The target was an Imm33-like domain-containing protein from Streptomyces.

Target sequence: MIDRQRKLCLRVKASYLSVGNVEKIGVSKGVLEDPQWPIHGVRVKPERGTCGWYIWTGKHDPDDPDFFAPVHAKHLFEVRPDICDYLGMSPGWRFLIAPNHEDIWFDQDALKSDH

Starting nanobody (VHH), numbered sequentially: QVQLQESGGGLVQAGGSLRLSCAASGGNSRPEFMAWFRQAPGKAREFAAGIDLFYGSTDYEDSVKGRFTISRDNAKNTMYLQMNSLKPEDTAVYYCAALTFSLRGSIRDESKYKYWGKGTQVTVSS

Structure prediction before any mutation:
């Protein structure tokens, strides 16, 4: 897993930042269920107890304060190993994935404090 | 950084139509949400219409619903606002705005939008 994360970071020229097993990731309800596509991810600057990742499937509803729920990274890695390779990318990086589709880019707005 | 260029404003008689365009260009940024805001003389700027560029879902302020249609052409990075049945109350400067993503808070909230065009004047005569 760590080797695959580093390899992906090298491919897209992203800095590597590990995700600890007990660090929290914000996920939408459908992320832990299969089949839920596409999967979106953005890594913002980490806060206490979080690694900065927010991951959702389908259309995002920013008006819903419960749209994201915290999960420990270990749980996400066990349930969704297909996402894990992307999670080594440093804050500012984003992805959009589906079967036969991969889009990865850097978004400076993810490094700003107001989301 | 995203740069936004509006076009299509002008003078039209009540009941008429205009089509506004907003072309997005520049940088590596990719807006997920784009919107039209408008500012009538002496009033605060207000949300008029918005679109999710990936899913195509739309949102309209009540006073324009049924008369305005927002759309996008992702290949051209361009958003459109078709304004039909125009009223004198629609007279305003119309601003294109873009937001690359939002984790929380309403997409109608102008403070969420990081990128703005210079505005295009729409004047509806009675």
């Amino acid at each position: 897993m760590i080797d695959r994360q580093r390899k992906l970071c090298l491919r897209v020229k992203a800095s590597y930042l590990s995700v600890g097993n007990v660090e929290k990731i914000g996920v939408s309800k459908g992320v832990l269920e299969d089949p839920q596509w596409p999967i979106h991810g953005v890594r913002v600057k980490p806060e206490r107890g979080t690694c900065g990742w927010y991951i959702w499937t389908g259309k995002h509803d920013p008006d819903d304060p419960d749209f994201f729920a915290p999960v420990h990274a270990k749980h996400l890695f066990e349930v969704r190993p297909d996402i894990c390779d992307y999670l080594g990318m440093s804050p500012g990086w984003r992805f959009l994935i589906a079967p036969n589709h991969e889009d990865i880019w850097f978004d400076q707005d993810a490094l700003k404090s107001d989301h | 950084q995203v740069q936004l260029q509006e076009s299509g404003g002008g003078l039209v008689q009540a009941g008429g139509s205009l089509r506004l365009s907003c072309a997005a260009s520049g940088g590596n940024s990719r807006p997920e949400f784009m919107a039209w805001f408008r500012q009538a003389p002496g009033k605060a700027r207000e949300f008029a219409a918005g679109i999710d560029l990936f899913y195509g879902s739309t949102d309209y302020e009540d006073s324009v619903k049924g008369r305005f249609t927002i759309s996008r052409d992702n290949a051209k990075n361009t958003m459109y606002l078709q304004m039909n049945s125009l009223k004198p109350e629609d007279t305003a400067v119309y601003y294109c705005a873009a937001l690359t993503f939002s984790l929380r808070g309403s997409i109608r909230d102008e403070s969420k939008y990081k990128y703005w065009g210079k505005g295009t004047q729409v004047t509806v005569s009675s």

All structures and outcomes below were computed rather than measured, and real binding may differ.

## Trial 1

Glu32Asp+Lys114Arg improved the modelled interface over the starting design. In the binder's CDR1, the shorter Asp32 kept the salt bridge to target Arg94. In CDR3, Lys114 had formed a salt bridge with target Asp114, whereas arginine hydrogen-bonded to that residue's backbone and lay against target Asp109 and Lys112. Its broad guanidinium group may have suited this polar patch, although neither swap was tested alone. This design became the template, the running best on which further swaps were made.

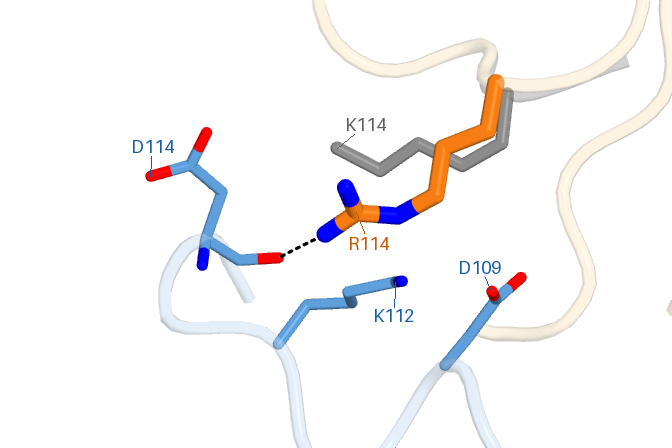
Lys114Arg beside target Asp109, Lys112 and Asp114, with the old side chain gray, the new one orange and target residues blue. Dashes in these pictures mark polar contacts in a single prediction; some don't hold up in repeat predictions, and the text doesn't count them.

## Trial 2

With Phe54Tyr+Arg114Lys, predicted affinity decreased sharply. The CDR2 ring at position 54, now bearing a hydroxyl, stayed on target Leu96 but exchanged Pro38 for His40. Lys114 traded arginine's wider contacts for the original salt bridge, and binder Leu103 lost its backbone hydrogen bond to target His60. Either swap could have contributed, and neither was kept.

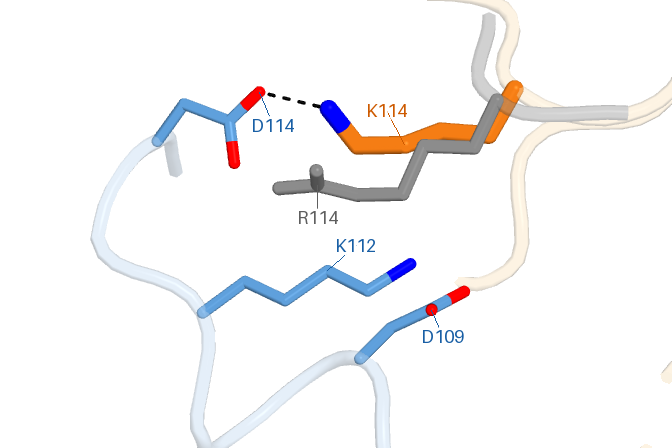
Arg114Lys beside target Asp109, Lys112 and Asp114.

## Trial 3

Ser57Gly+Phe101Leu was predicted to bind far worse than the template. Glycine removed the CDR2 hydroxyl that had hydrogen-bonded to target Lys59. In CDR3, Phe101 had touched target Val42, Val44, Arg94, Asp107, Asp109, Ala110 and His115, while leucine reached only Val42, Ala110 and His115. The smaller side chain probably filled this partly hydrophobic site less well.

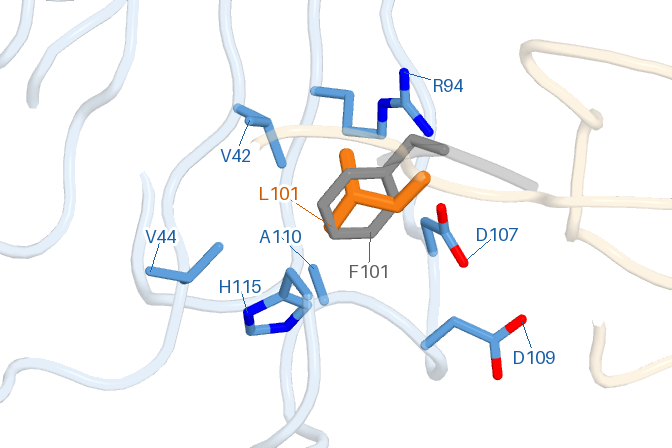
Phe101Leu among target Val42, Val44, Arg94, Ala110 and His115.

## Trial 4

The modelled interface deteriorated greatly with Tyr55Pro+Arg114Gln. Tyr55 in CDR2 had rested against target His40, Gly58 and Lys59, hydrogen-bonding to His40 and the Gly58 backbone. Proline, short and without a hydrogen-bond donor, retained only the Lys59 contact. The neutral Gln114 scarcely reached target Asp109 and Lys112, so two separate patches lost contacts together.

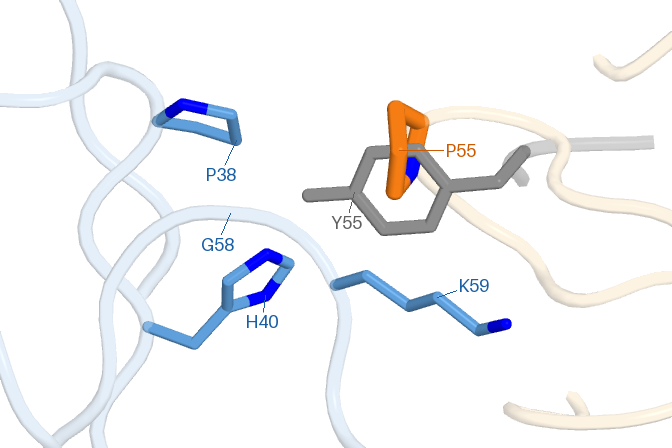
Tyr55Pro near target His40, Gly58 and Lys59.

## Trial 5

Ser102Thr+Arg104Leu was predicted to boost binding and became the template. Both CDR3 positions kept their backbone hydrogen bonds, to target His60 and His115 respectively. Threonine added packing against target Pro62, and leucine against target Pro65. These nonpolar contacts may have outweighed losses elsewhere, which included the hydrogen bond from binder Gln1 to target Gln108 and the packing of binder Arg114 against target Asp109.

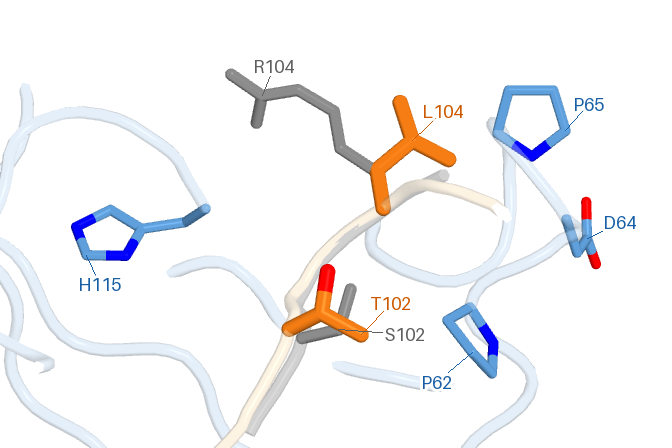
Ser102Thr+Arg104Leu near target Pro62, Pro65 and His115.

## Trial 6

Asn28Ser+Tyr55Arg made the design much less likely to bind, by the model. Position 28 in CDR1 only grazed target Trp105 and Phe106 with either residue. Arg55 preserved tyrosine's contacts with target Gly58 and Lys59 but lost both the packing and the hydrogen bond at His40. That loss, shared with the earlier proline, seemed the likelier cause.

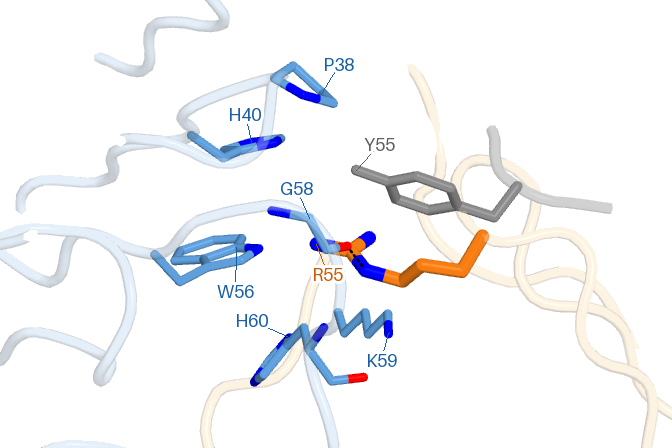
Tyr55Arg near target His40, Gly58 and Lys59.

## Trial 7

Leu103Thr+Gly105Ile produced a large decrease in predicted affinity. In CDR3, Thr103 still touched target Tyr54 and Phe68 but lacked leucine's contact with target His115 and its backbone hydrogen bond to His60. Ile105 lost the backbone hydrogen bond that glycine had made with target Pro62. Both new residues were beta-branched, which may have restricted the loop's shape.

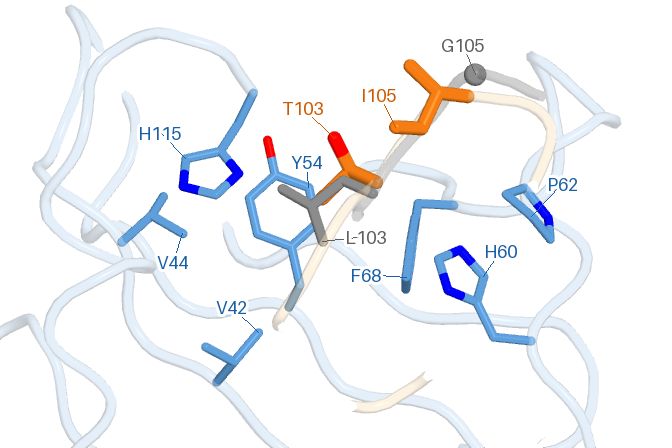
Leu103Thr+Gly105Ile among target Tyr54, His60, Pro62, Phe68 and His115.

## Trial 8

Thr100Ser+Arg114Lys left predicted affinity essentially unchanged, and the template was retained. Ser100 in CDR3 kept the hydrogen bonds to target Arg94 and Asp107 but not the one to Asp109. Lys114 kept the salt bridge that arginine now made with target Asp114, while losing contact with target Lys112. Lysine's tolerance here suggested that Phe54Tyr had been the costlier swap in trial 2, although the templates differed.

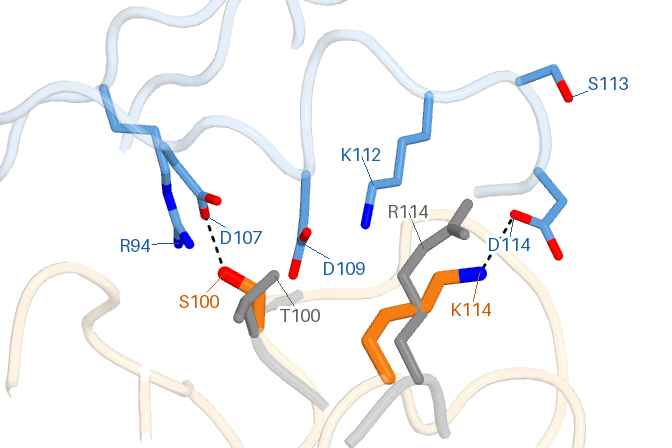
Thr100Ser+Arg114Lys near target Arg94, Asp107, Asp109 and Asp114.

## Trial 9

Gly105Asn+Tyr115Phe was predicted to diminish binding. Asn105 gave up glycine's bond to target Pro62 and hydrogen-bonded to target Asp114 and His115 instead. At the end of CDR3, Phe115 lacked a hydroxyl and lost tyrosine's hydrogen bond and packing with target Asp109. The new contacts apparently did not make up for those lost.

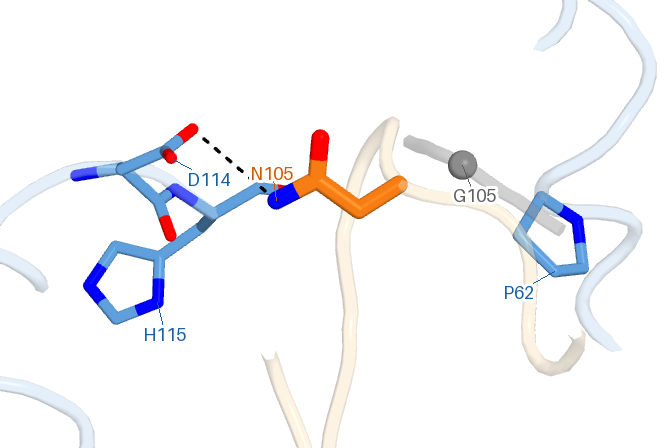
Gly105Asn near target Pro62, Asp114 and His115.

## Trial 10

With Leu103Pro+Leu104Asn, the modelled interface deteriorated. Pro103 held on to target Tyr54 but lost Phe68, His115 and the backbone hydrogen bond to His60, consistent with proline's missing amide hydrogen. Asn104 only brushed target Pro62, giving up leucine's packing against Pro65 and its backbone bond to His115.

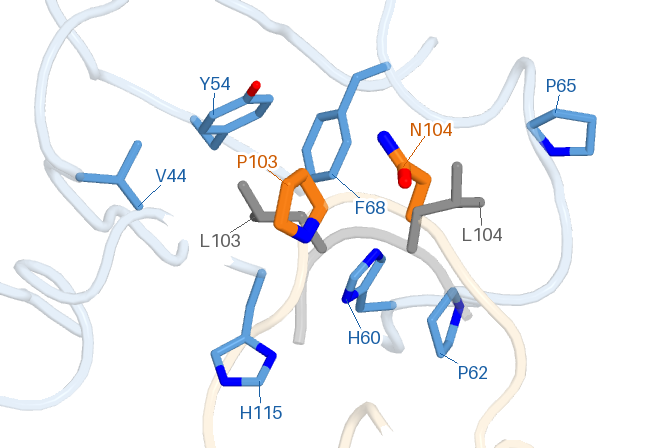
Leu103Pro+Leu104Asn among target Tyr54, His60, Pro65, Phe68 and His115.

## Trial 11

The Phe33Thr+Phe101Leu design was predicted to bind much worse. Phe33 in CDR1 had been only marginally in touch with target Pro62, and threonine made no lasting contact. Leu101 retained target Val42 and Ala110 but lost Val44, Arg94, Asp109 and His115. This second large drop with Leu101 pointed to a need for the aromatic ring, though another swap accompanied it each time.

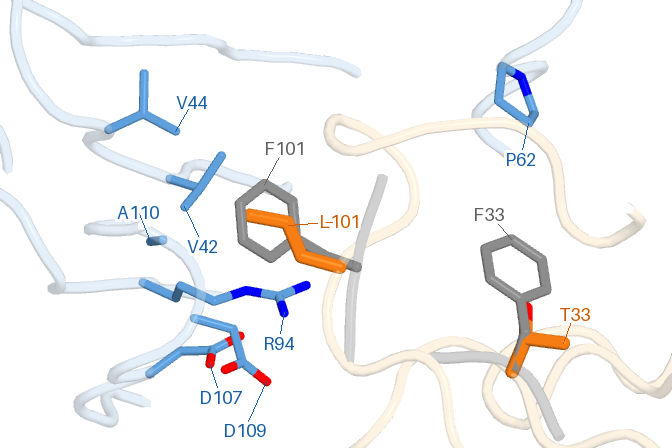
Phe33Thr+Phe101Leu near target Val42, Val44, Pro62, Arg94 and Ala110.

## Trial 12

Predicted affinity decreased with Ser106His+Arg114Tyr. In CDR3, His106 leaned on target Asp63, which serine had hardly reached. Tyr114 touched target Asp109, Lys112 and Asp114 but replaced the Asp114 salt bridge with a hydrogen bond, and binder Thr100 lost its bond to target Asp107. Extra packing may have been a poor substitute for positive charge beside these acidic residues.

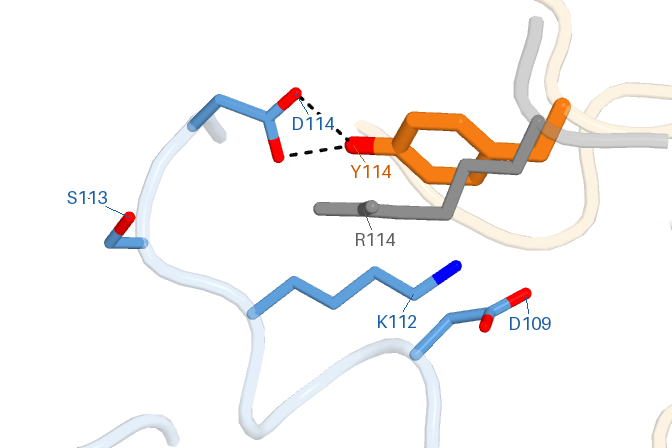
Arg114Tyr beside target Asp109, Lys112 and Asp114.

## Trial 13

Leu103Gly+Arg114Tyr was predicted to diminish binding severely. Without a side chain, position 103 nearly lost touch with target Tyr54, His60 and Phe68. Tyr114 lay against target Lys112 and His115 with no salt bridge, and binder Thr100 lost its bonds to target Arg94 and Asp107. The previous trial had carried Tyr114 at a smaller cost, which implicated the missing leucine.

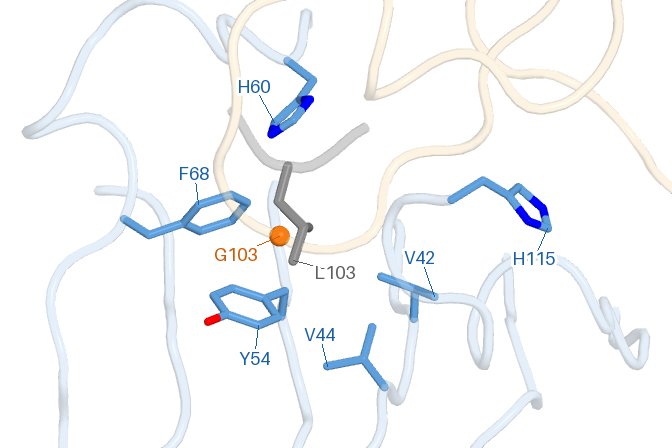
Leu103Gly among target Tyr54, His60, Phe68 and His115.

## Trial 14

By the model, Ser106Thr+Arg114Leu was less likely to bind than the template. Thr106 gained a backbone hydrogen bond to target Asp63. Leu114 sat against target Asp109 and Lys112 but could not pair with Asp114, again suggesting that charge mattered at this position.

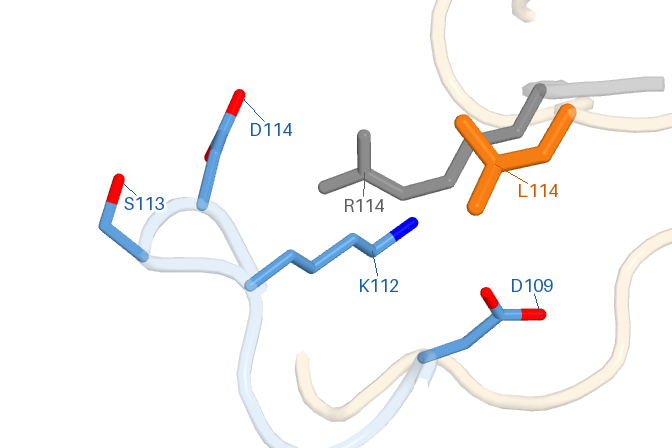
Arg114Leu beside target Asp109, Lys112 and Asp114.

## Trial 15

Thr100Leu+Ile107Asn caused the modelled interface to deteriorate markedly. Leu100 kept the backbone bond to target Arg94 and the packing against Asp109 but, lacking a hydroxyl, lost the hydrogen bonds to target Asp107 and Asp109. CDR3 position 107 stayed at the fringe of target Pro62 and Asp63. Placing a nonpolar side chain beside two carboxylates was the more plausible cause.

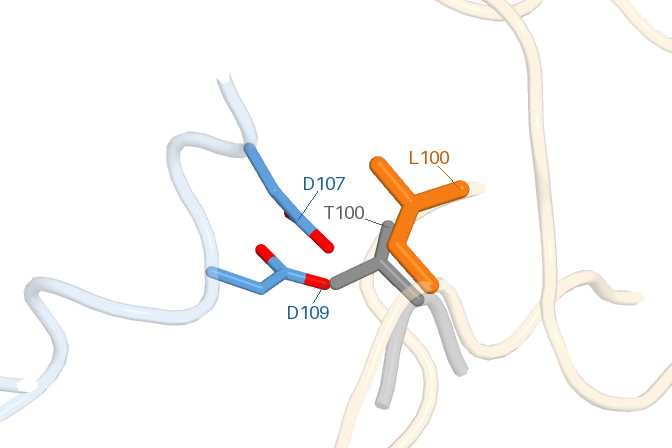
Thr100Leu beside target Asp107 and Asp109.

## Trial 16

With Tyr55Asn+Thr100Ile, the design was far less likely to bind, by the model. The nanobody could not be placed reliably on the target, so no new contacts could be assigned. The swaps removed the ring that had engaged target His40 and the hydroxyl that had bonded to target Asp107 and Asp109, possibly weakening two anchors at once.

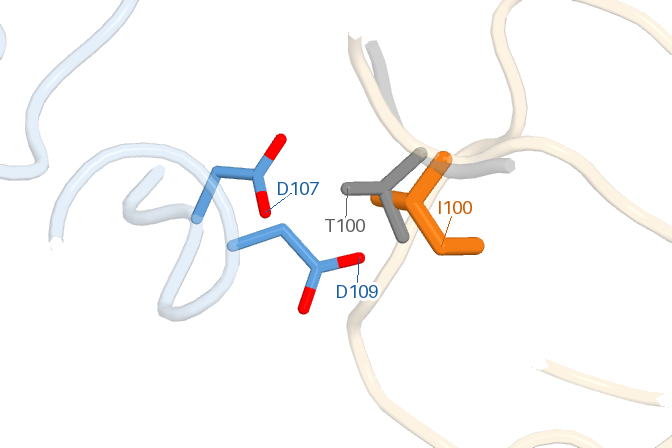
Thr100Ile with target Asp107 and Asp109.

## Trial 17

Predicted affinity increased with Leu99Lys+Leu104Lys, and this design became the template. CDR3 position 99 made no persistent target contact before or after. Lys104 kept the backbone bond to target His115 and packed against that residue instead of Pro65. Nearby, binder Phe101 gained target Trp56 while leaving Val44 and Arg94, and binder Thr100 gained packing with target Asp107 but lost its bond to Arg94. Added positive charge may have suited the acidic surface, but the contacts did not clearly explain the gain.

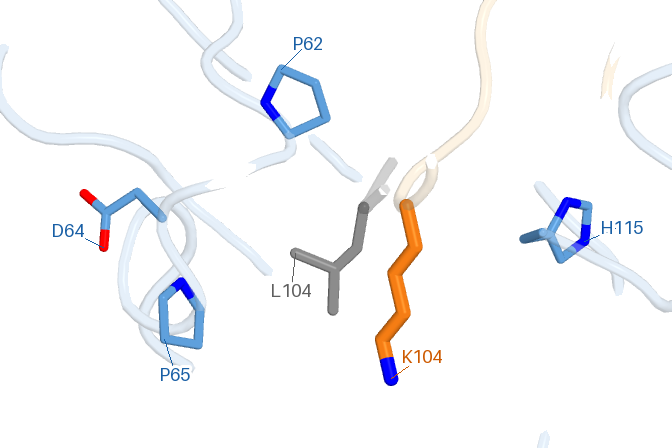
Leu104Lys near target Pro62, Pro65 and His115.

## Trial 18

Arg30Val+Ser111Thr was predicted to bind worse. Arg30 in CDR1 had formed a salt bridge with target Asp103 and lain against Trp105, and the short, uncharged valine did neither. CDR3 position 111 only skimmed target Asp114 in both designs, so the lost arginine probably accounted for the decline.

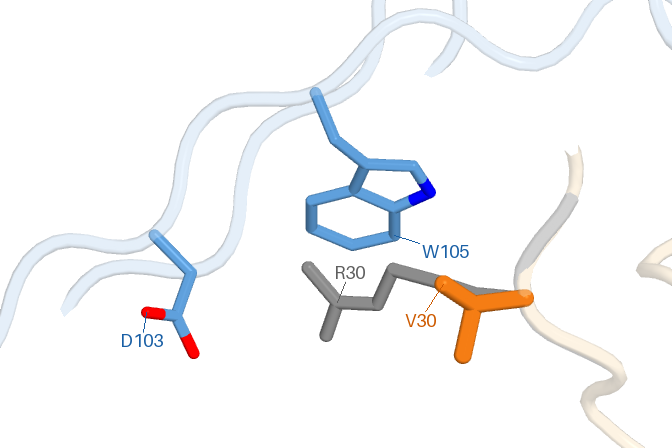
Arg30Val near target Asp103 and Trp105.

## Final design

The best design was the template from trial 17, predicted to bind far better than the start and with a confidently modelled interface. It carried Glu32Asp+Leu99Lys+Ser102Thr+Arg104Lys+Lys114Arg, accumulated in trials 1, 5 and 17.

Final sequence: QVQLQESGGGLVQAGGSLRLSCAASGGNSRPDFMAWFRQAPGKAREFAAGIDLFYGSTDYEDSVKGRFTISRDNAKNTMYLQMNSLKPEDTAVYYCAAKTFTLKGSIRDESKYRYWGKGTQVTVSS

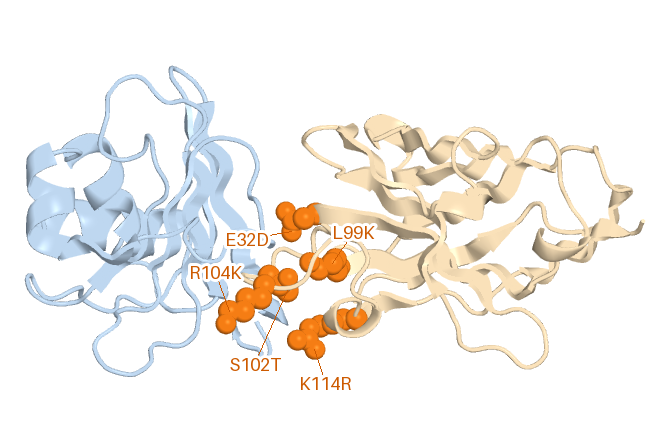
The final complex, with the target pale blue, the binder pale orange and side chains that differ from the start as orange spheres.

The predictions favored a CDR3 with large hydrophobic side chains at its center: Phe101 against target Val42, Trp56, His60 and Phe68, and Leu103 against target Tyr54, Phe68 and His115. In CDR2, they favored Phe54 on target Leu96 and Tyr55 across target His40, Gly58 and Lys59, with binder Ser57 also bonding to Lys59.

Around this core, the model preferred polar partners for the target's charges. A small hydroxyl-bearing residue at binder position 100, together with Tyr115, served target Asp107 and Asp109. Binder Arg30 paired with target Asp103, an acid at position 32 with target Arg94, and arginine or lysine at position 114 with target Asp114. Binder position 104 was more permissive, keeping its backbone bond as arginine, leucine or lysine.

Because swaps came in pairs, each preference remained an inference. The predictions argued against shrinking binder Phe101 or Leu103, replacing Tyr55 or Gly105, adding a hydroxyl at position 54, removing one at 100 or 115, and neutralizing position 30 or 114.